The target is the iron-sulfur cluster insertion protein ErpA from Clostridia.

Target sequence: MKNVTISEEAYNEFKAFLEENKITDFNIRINFAGFACSGPIFNISVSTAADADEVEKINDITFMYEKSLIEQFGGFIILSSEENEGNGLSLKPVIEPEGGCGGSCAGCH

Starting minibinder sequence: NSPASAEEIRNFVFFLNFLINQLLAEVKKGTLSKKEIEAGYKEIRDLFESYAKDSSELREILRKKMAELKEKIKKALQ

Computed backbone of the complex, before any changes:
Amino acid sequence: MKNVTISEEAYNEFKAFLEENKITDFNIRINFAGFACSGPIFNISVSTAADADEVEKINDITFMYEKSLIEQFGGFIILSSEENEGNGLSLKPVIEPEGGCGGSCAGCH
Amino acid sequence: NSPASAEEIRNFVFFLNFLINQLLAEVKKGTLSKKEIEAGYKEIRDLFESYAKDSSELREILRKKMAELKEKIKKALQ
Repeated sequence: MKNVTISEEAYNEFKAFLEENKITDFNIRINFAGFACSGPIFNISVSTAADADEVEKINDITFMYEKSLIEQFGGFIILSSEENEGNGLSLKPVIEPEGGCGGSCAGCH
Repeated sequence: NSPASAEEIRNFVFFLNFLINQLLAEVKKGTLSKKEIEAGYKEIRDLFESYAKDSSELREILRKKMAELKEKIKKALQ
């Protein structure tokens, strides 16, 4: 089952980011960190799988996340900076929740 | 009041760098207003102050990283 969508370009950029941060353990947990003006923020960390985690391996990287996050957000999309319109390597939900700023800070005033 | 473990420091810095890089890319693209840049900066700082809790070590790392980010933003806006 595929819940993390990542292009070859985005994968290479993400792996380069891991290497820049001296990460040698490619076990990456995705978790929910809260809402900001720009929308939901997801934590990424080097971790081991918990009993409730789903595990998805993509090439050399193992992604882990709670099933409840898939139910809430529909999955995750990792975009290269270019795919993200030059706004940097990013992790976005498939389903954008209502109540965020919709990708604009105009509502943060 | 326990010292931060090496794993805690690594994950703190890893996630912090992830968000810092996104903000800096947005600043360099030139699509953010000054207020939006300030809001993004504050959001990162506030989130990671919460993660640092009472750890003086993580707080110092955050202080240094946010100061570096501020300088990079100034340079990108020149």

All structures and binding outcomes described here are computed predictions, not experimental measurements.

The first trial makes the replacement F18I in the starting design, the initial parent. Binder F18, in helix 1, lies against target F17, I44, L89, S90 and L91. Computed binding drops sharply. No reliable complex emerges, suggesting that the smaller, branched isoleucine cannot fill this largely hydrophobic patch.

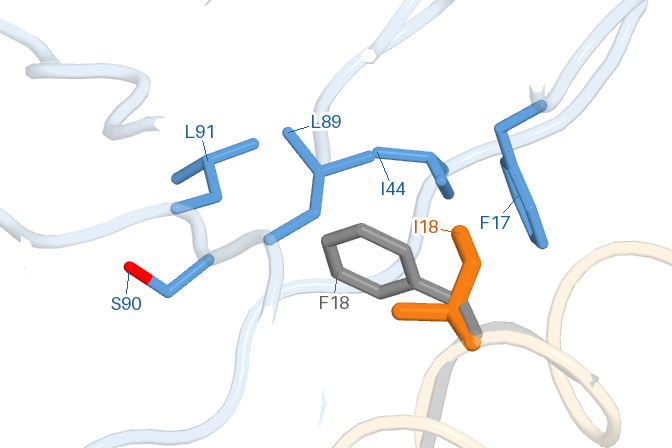
F18I is laid onto the parent's pose, with the old side chain gray, the new one orange and target F17, I44, L89, S90 and L91 blue. Each close-up shows one of several predicted models, with close polar atoms joined by dashes; the text counts only contacts that most of the models share.

R10Q changes a helix 1 arginine that touches target I23 and V46. Predicted affinity is about the same, and the parent is kept. Glutamine retains only I23, so the charge and the V46 contact appear dispensable.

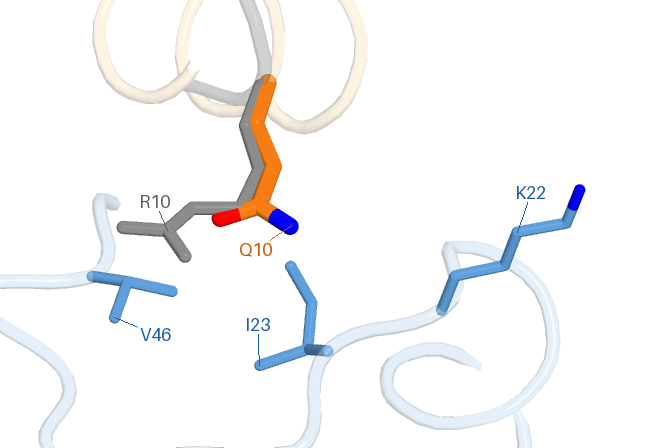
R10Q is shown with target K22, I23 and V46.

E8D shortens a helix 1 glutamate with no persistent target contact. Computed binding is essentially unchanged, and the replacement is not adopted. Aspartate also stays clear of the target, which probably explains the indifference.

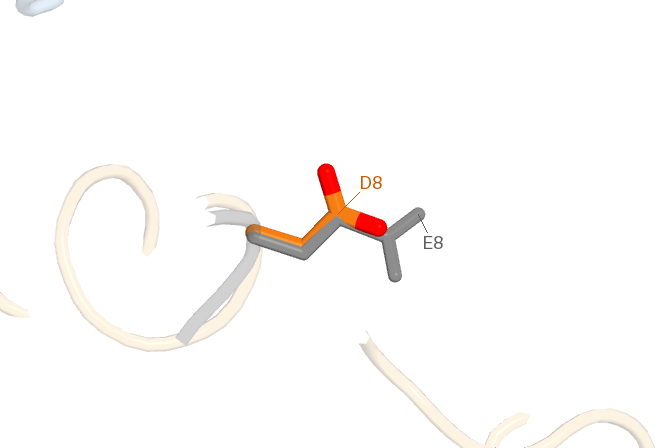
E8D is shown with no target residue close enough to draw.

In helix 2, L47F enlarges a leucine that grazes target A33 and I41. The variant is expected to be a much weaker binder. Its placement is uncertain; the ring may crowd the interface edge or disturb the binder's own packing.

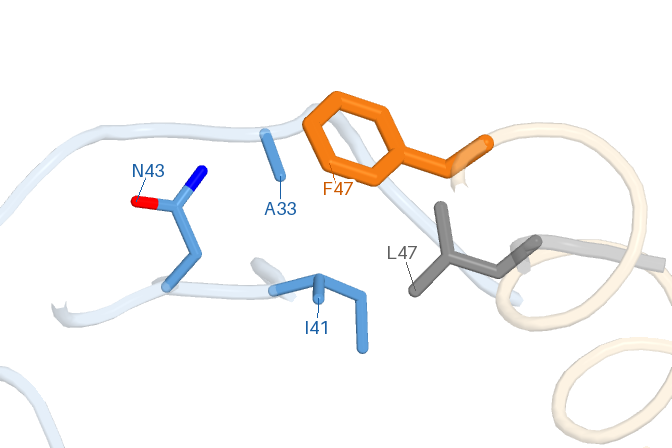
L47F is shown with target A33, I41 and N43.

F18M puts methionine in place of the ring that meets target F17, I44 and L89 through L91. This is expected to reduce affinity greatly. Again no bound arrangement is dependable. Since neither a branched nor a flexible hydrophobic residue serves, the patch probably favors a broad, flat ring.

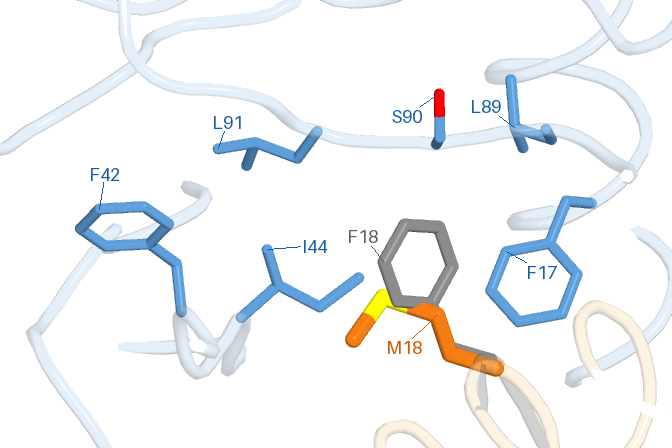
F18M is laid onto the parent's pose beside target F17, F42, I44, L89, S90 and L91.

R10N installs a short amide where arginine reaches target I23 and V46. Computed binding goes down steeply. The binder has no well-defined position. Glutamine is tolerated, so the likelier cause is asparagine's shorter reach or poorer helix propensity rather than the lost charge.

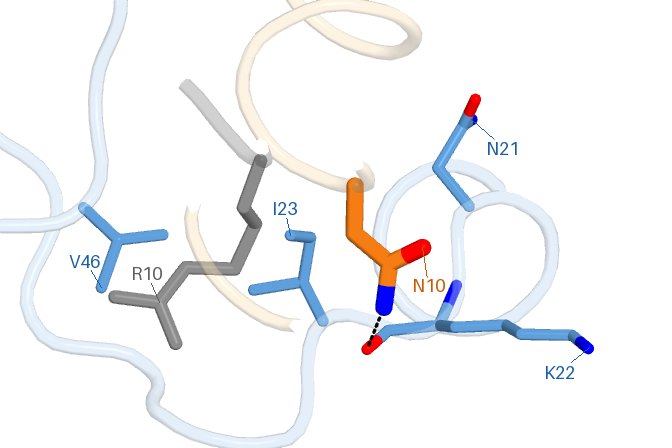
R10N is shown with target N21, K22, I23 and V46.

N17V replaces a helix 1 asparagine that rests on target F17 and hydrogen bonds to target N21. A large loss of affinity is predicted. No convincing complex remains, plausibly because valine's side chain cannot form that bond.

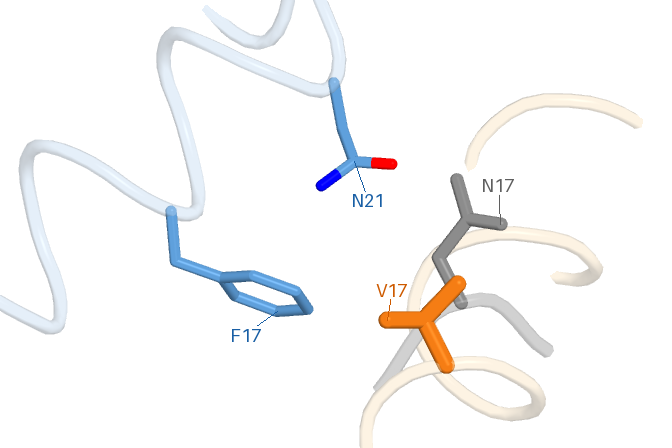
N17V is shown with target F17 and N21.

The next trial combines E7N, L19Y and E26H along helix 1, where E7 brushes target V46, L19 contacts target I41 and E26 contacts target N87. Together they are expected to reduce affinity markedly. Binder N7 has no stable contact, H26 keeps N87, and Y19 keeps I41 while hydrogen bonding to the target F42 backbone. However, binder R10 and F14 lose target V46 and S45, respectively. The new bond may come at the expense of packing, but no single replacement can be blamed.

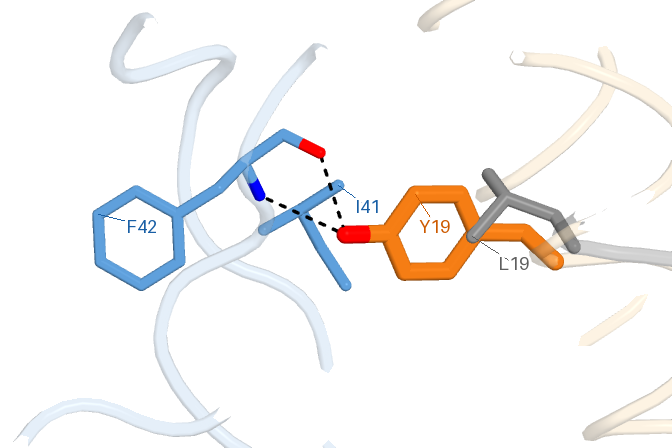
L19Y is shown with target I41 and F42.

E36M alters a helix 2 glutamate that makes no lasting contact with the target. Computed binding holds roughly level, so the starting design is still the parent. Methionine finds no steady partner either, and its hydrophobicity apparently goes unused.

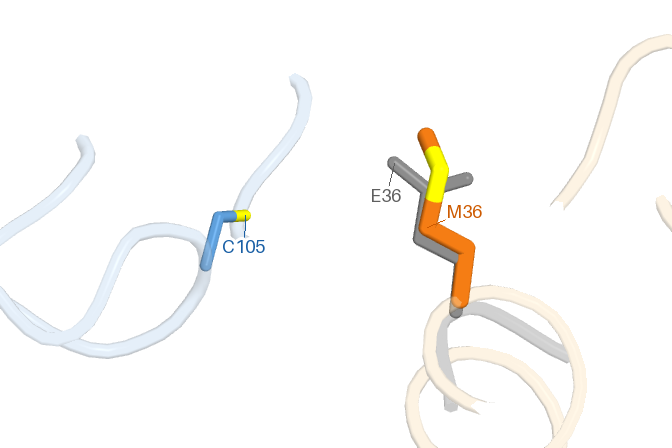
E36M is shown with target C105.

A39R lengthens another helix 2 residue with no regular target contact. Computed binding goes up, and this variant becomes the parent. Arginine reaches C37 in a target loop, while binder F15 gains contact with target I41. The long side chain probably helps by extending the interface.

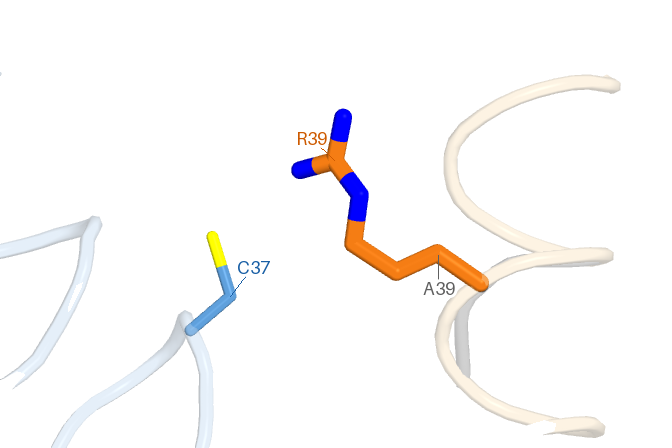
A39R is shown with target C37.

L47E introduces a charge where leucine lightly touches target A33 and I41. A far weaker binder is expected. The complex cannot be placed reliably, perhaps because a carboxylate is costly in nonpolar surroundings. Taken with L47F, this suggests that both size and hydrophobicity matter here.

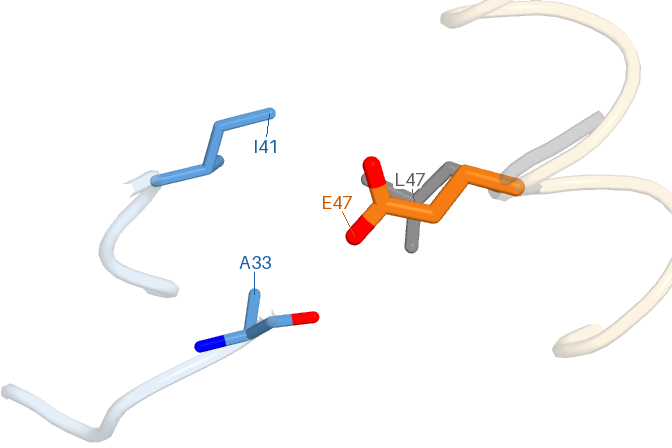
L47E is laid onto the parent's pose beside target A33 and I41.

R10E, V13A and F14D are tried together in helix 1. Binder R10 meets target I23 and V46, V13 skims target N21, and F14 sits among target F17, L18, N21, I23, I28, I44 and S45. Computed binding falls heavily. No trustworthy pose results. Burying aspartate in a mostly hydrophobic pocket is a likely cause, although the trial does not isolate it.

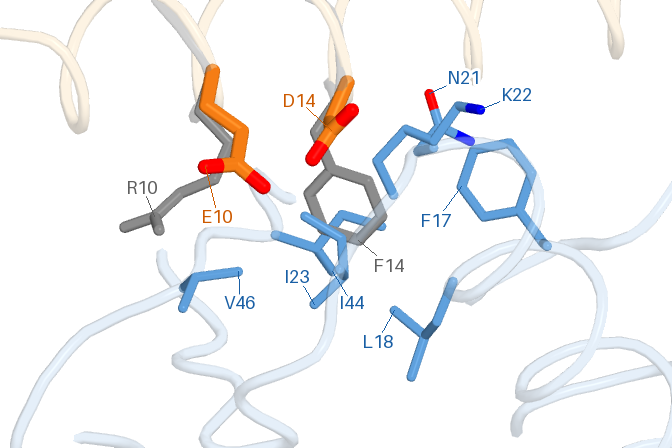
F14D and R10E are laid onto the parent's pose near target F17, L18, I23, I44 and V46.

Another trial joins F14A, Q22L and Y51T. Binder F14 fills the pocket just described, Q22 touches target S90 and hydrogen bonds to the target L89 backbone, and Y51, in helix 2, grazes target A33 and N43. The set is expected to reduce affinity substantially. Alanine keeps only N21 and I23, leucine keeps S90 without the hydrogen bond, and threonine has no stable contact. The binder shifts, its R10 leaving target I23 and V46 for K22. An underfilled pocket and the lost bond may both contribute.

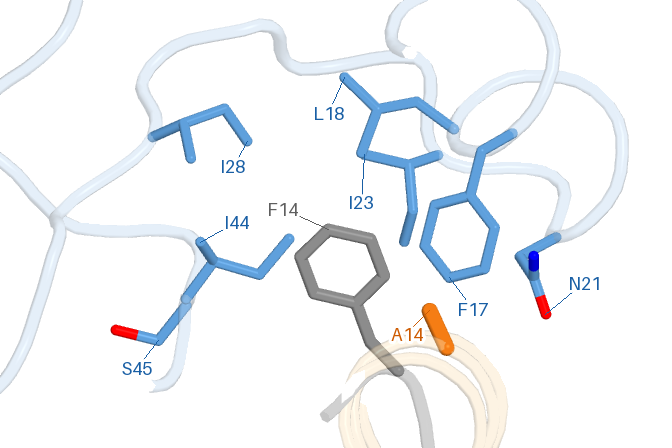
F14A is shown with target F17, L18, N21, I23, I28, I44 and S45.

R10M, F15S and F18V change the arginine beside target I23 and V46 and two helix 1 rings: F15, against target A33, I41, F42 and N43, and F18, in the patch around target L89. Computed binding goes down. Serine and valine make only glancing contacts, and the binder moves so that M10 occupies much of the pocket used by its F14. The hydrogen bond to the target V46 backbone passes from binder N11 to E7. This rearrangement may partly compensate for the missing rings.

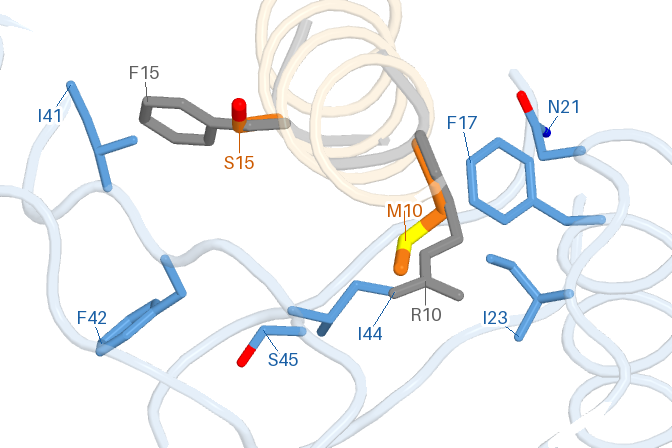
R10M and F15S are shown with the parent laid onto the new pose, near target F17, I23, I41, F42 and I44.

F14L, still on the A39R parent, substitutes leucine for the ring in the pocket lined by target F17, L18, I23 and I44. It is expected to enhance affinity and is carried forward. Leucine retains those residues and N21, giving up I28 and S45. The contacts alone do not explain the gain, but leucine favors helices and may fit more comfortably while supplying hydrophobic bulk that alanine and aspartate lack.

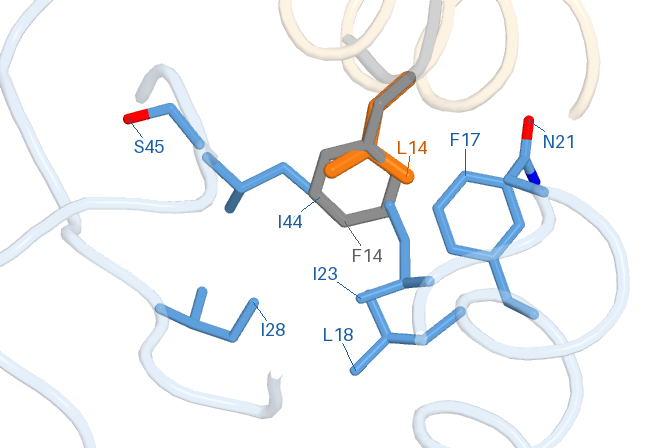
F14L is shown with target F17, L18, N21, I23, I28, I44 and S45.

S2P, E26K and K42R follow as a group. Binder S2, in a loop, and K42, in helix 2, have no consistent target contact, whereas E26 touches target N87. The variant is expected to be a stronger binder and becomes the parent. K26 still touches N87, and the other two remain unengaged, so the contacts reveal neither the cause nor the replacement responsible.

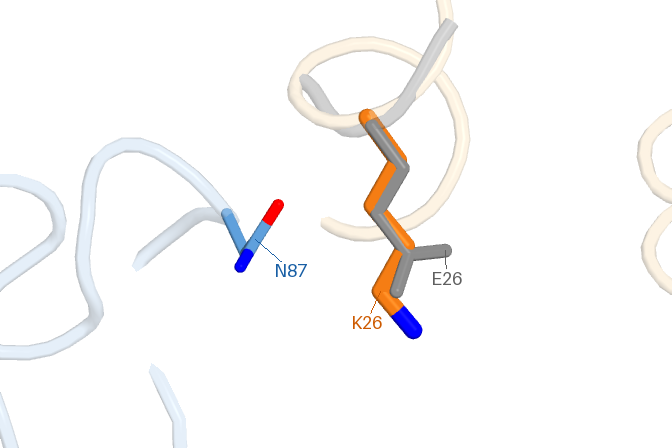
E26K is shown with target N87.

A4P places proline in the binder's N-terminal loop, where alanine has no steady target partner. Computed binding scarcely moves, and the parent stands. Proline gains no contact, so any stiffening seems irrelevant to the interface.

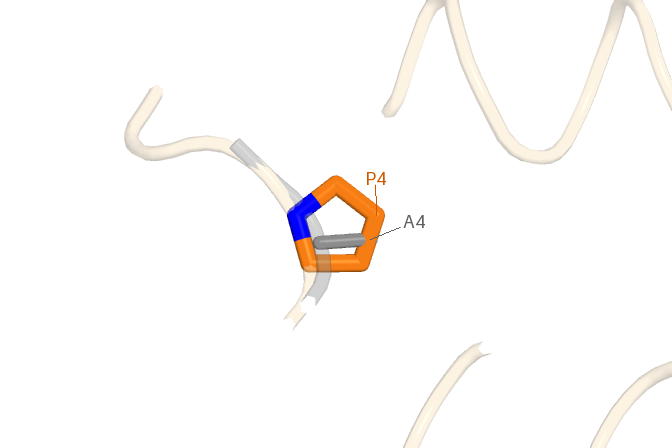
A4P is shown with no target residue near enough to draw.

N17I exchanges the asparagine that contacts target F17 and hydrogen bonds to target N21. Predicted affinity declines, and the replacement is dropped. Isoleucine only brushes both residues; binder Q22 gains contact with target S90, but binder Y51 loses a hydrogen bond that the parent makes to target N43. As with valine, a branched nonpolar side chain seems a poor substitute for the amide.

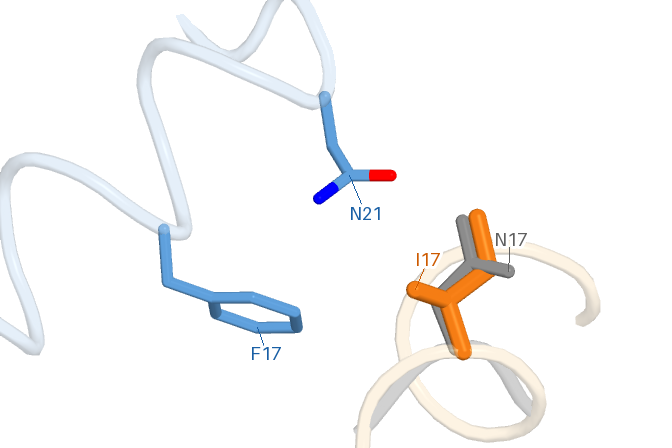
N17I is shown with target F17 and N21.

The best design carries S2P, F14L, E26K, A39R and K42R. It has a confidently modelled interface and is expected to be a much stronger binder than the starting design.

Final sequence: NPPASAEEIRNFVLFLNFLINQLLAKVKKGTLSKKEIERGYREIRDLFESYAKDSSELREILRKKMAELKEKIKKALQ

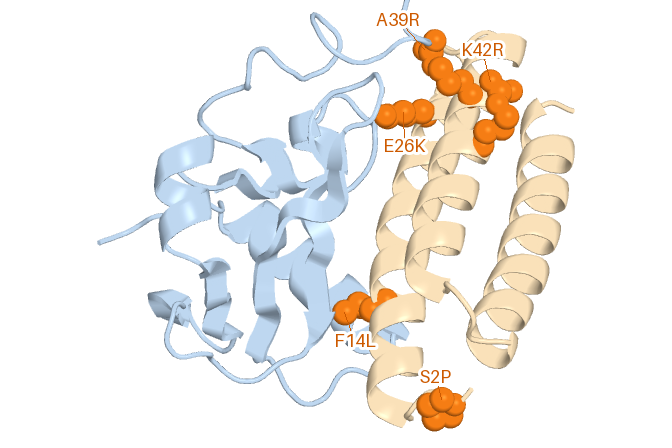
The final complex is shown with the target pale blue, the binder pale orange and the side chains that differ from the start as orange spheres.

The predictions favor a binder whose helix 1 presents a hydrophobic face to ErpA: leucine at 14 in the pocket around target L18 and I23, phenylalanine at 18 against target F17, I44 and L89 through L91, and F15 and L19 beside target I41, although these last two are varied only in combination. Polar residues border that face. Binder N17 hydrogen bonds to target N21, while N11, Q22 and K29 bond to the target backbone at V46, L89 and E85. Position 10 accepts arginine or glutamine. Helix 2 contributes R39 and E43 at target C37 and Y51 at target N43, and does best with leucine at 47. The predictions disfavor giving up the ring at 18, branched nonpolar residues at 17, asparagine at 10, and aromatic or acidic residues at 47; combined replacements also caution against a very small or charged side chain at 14.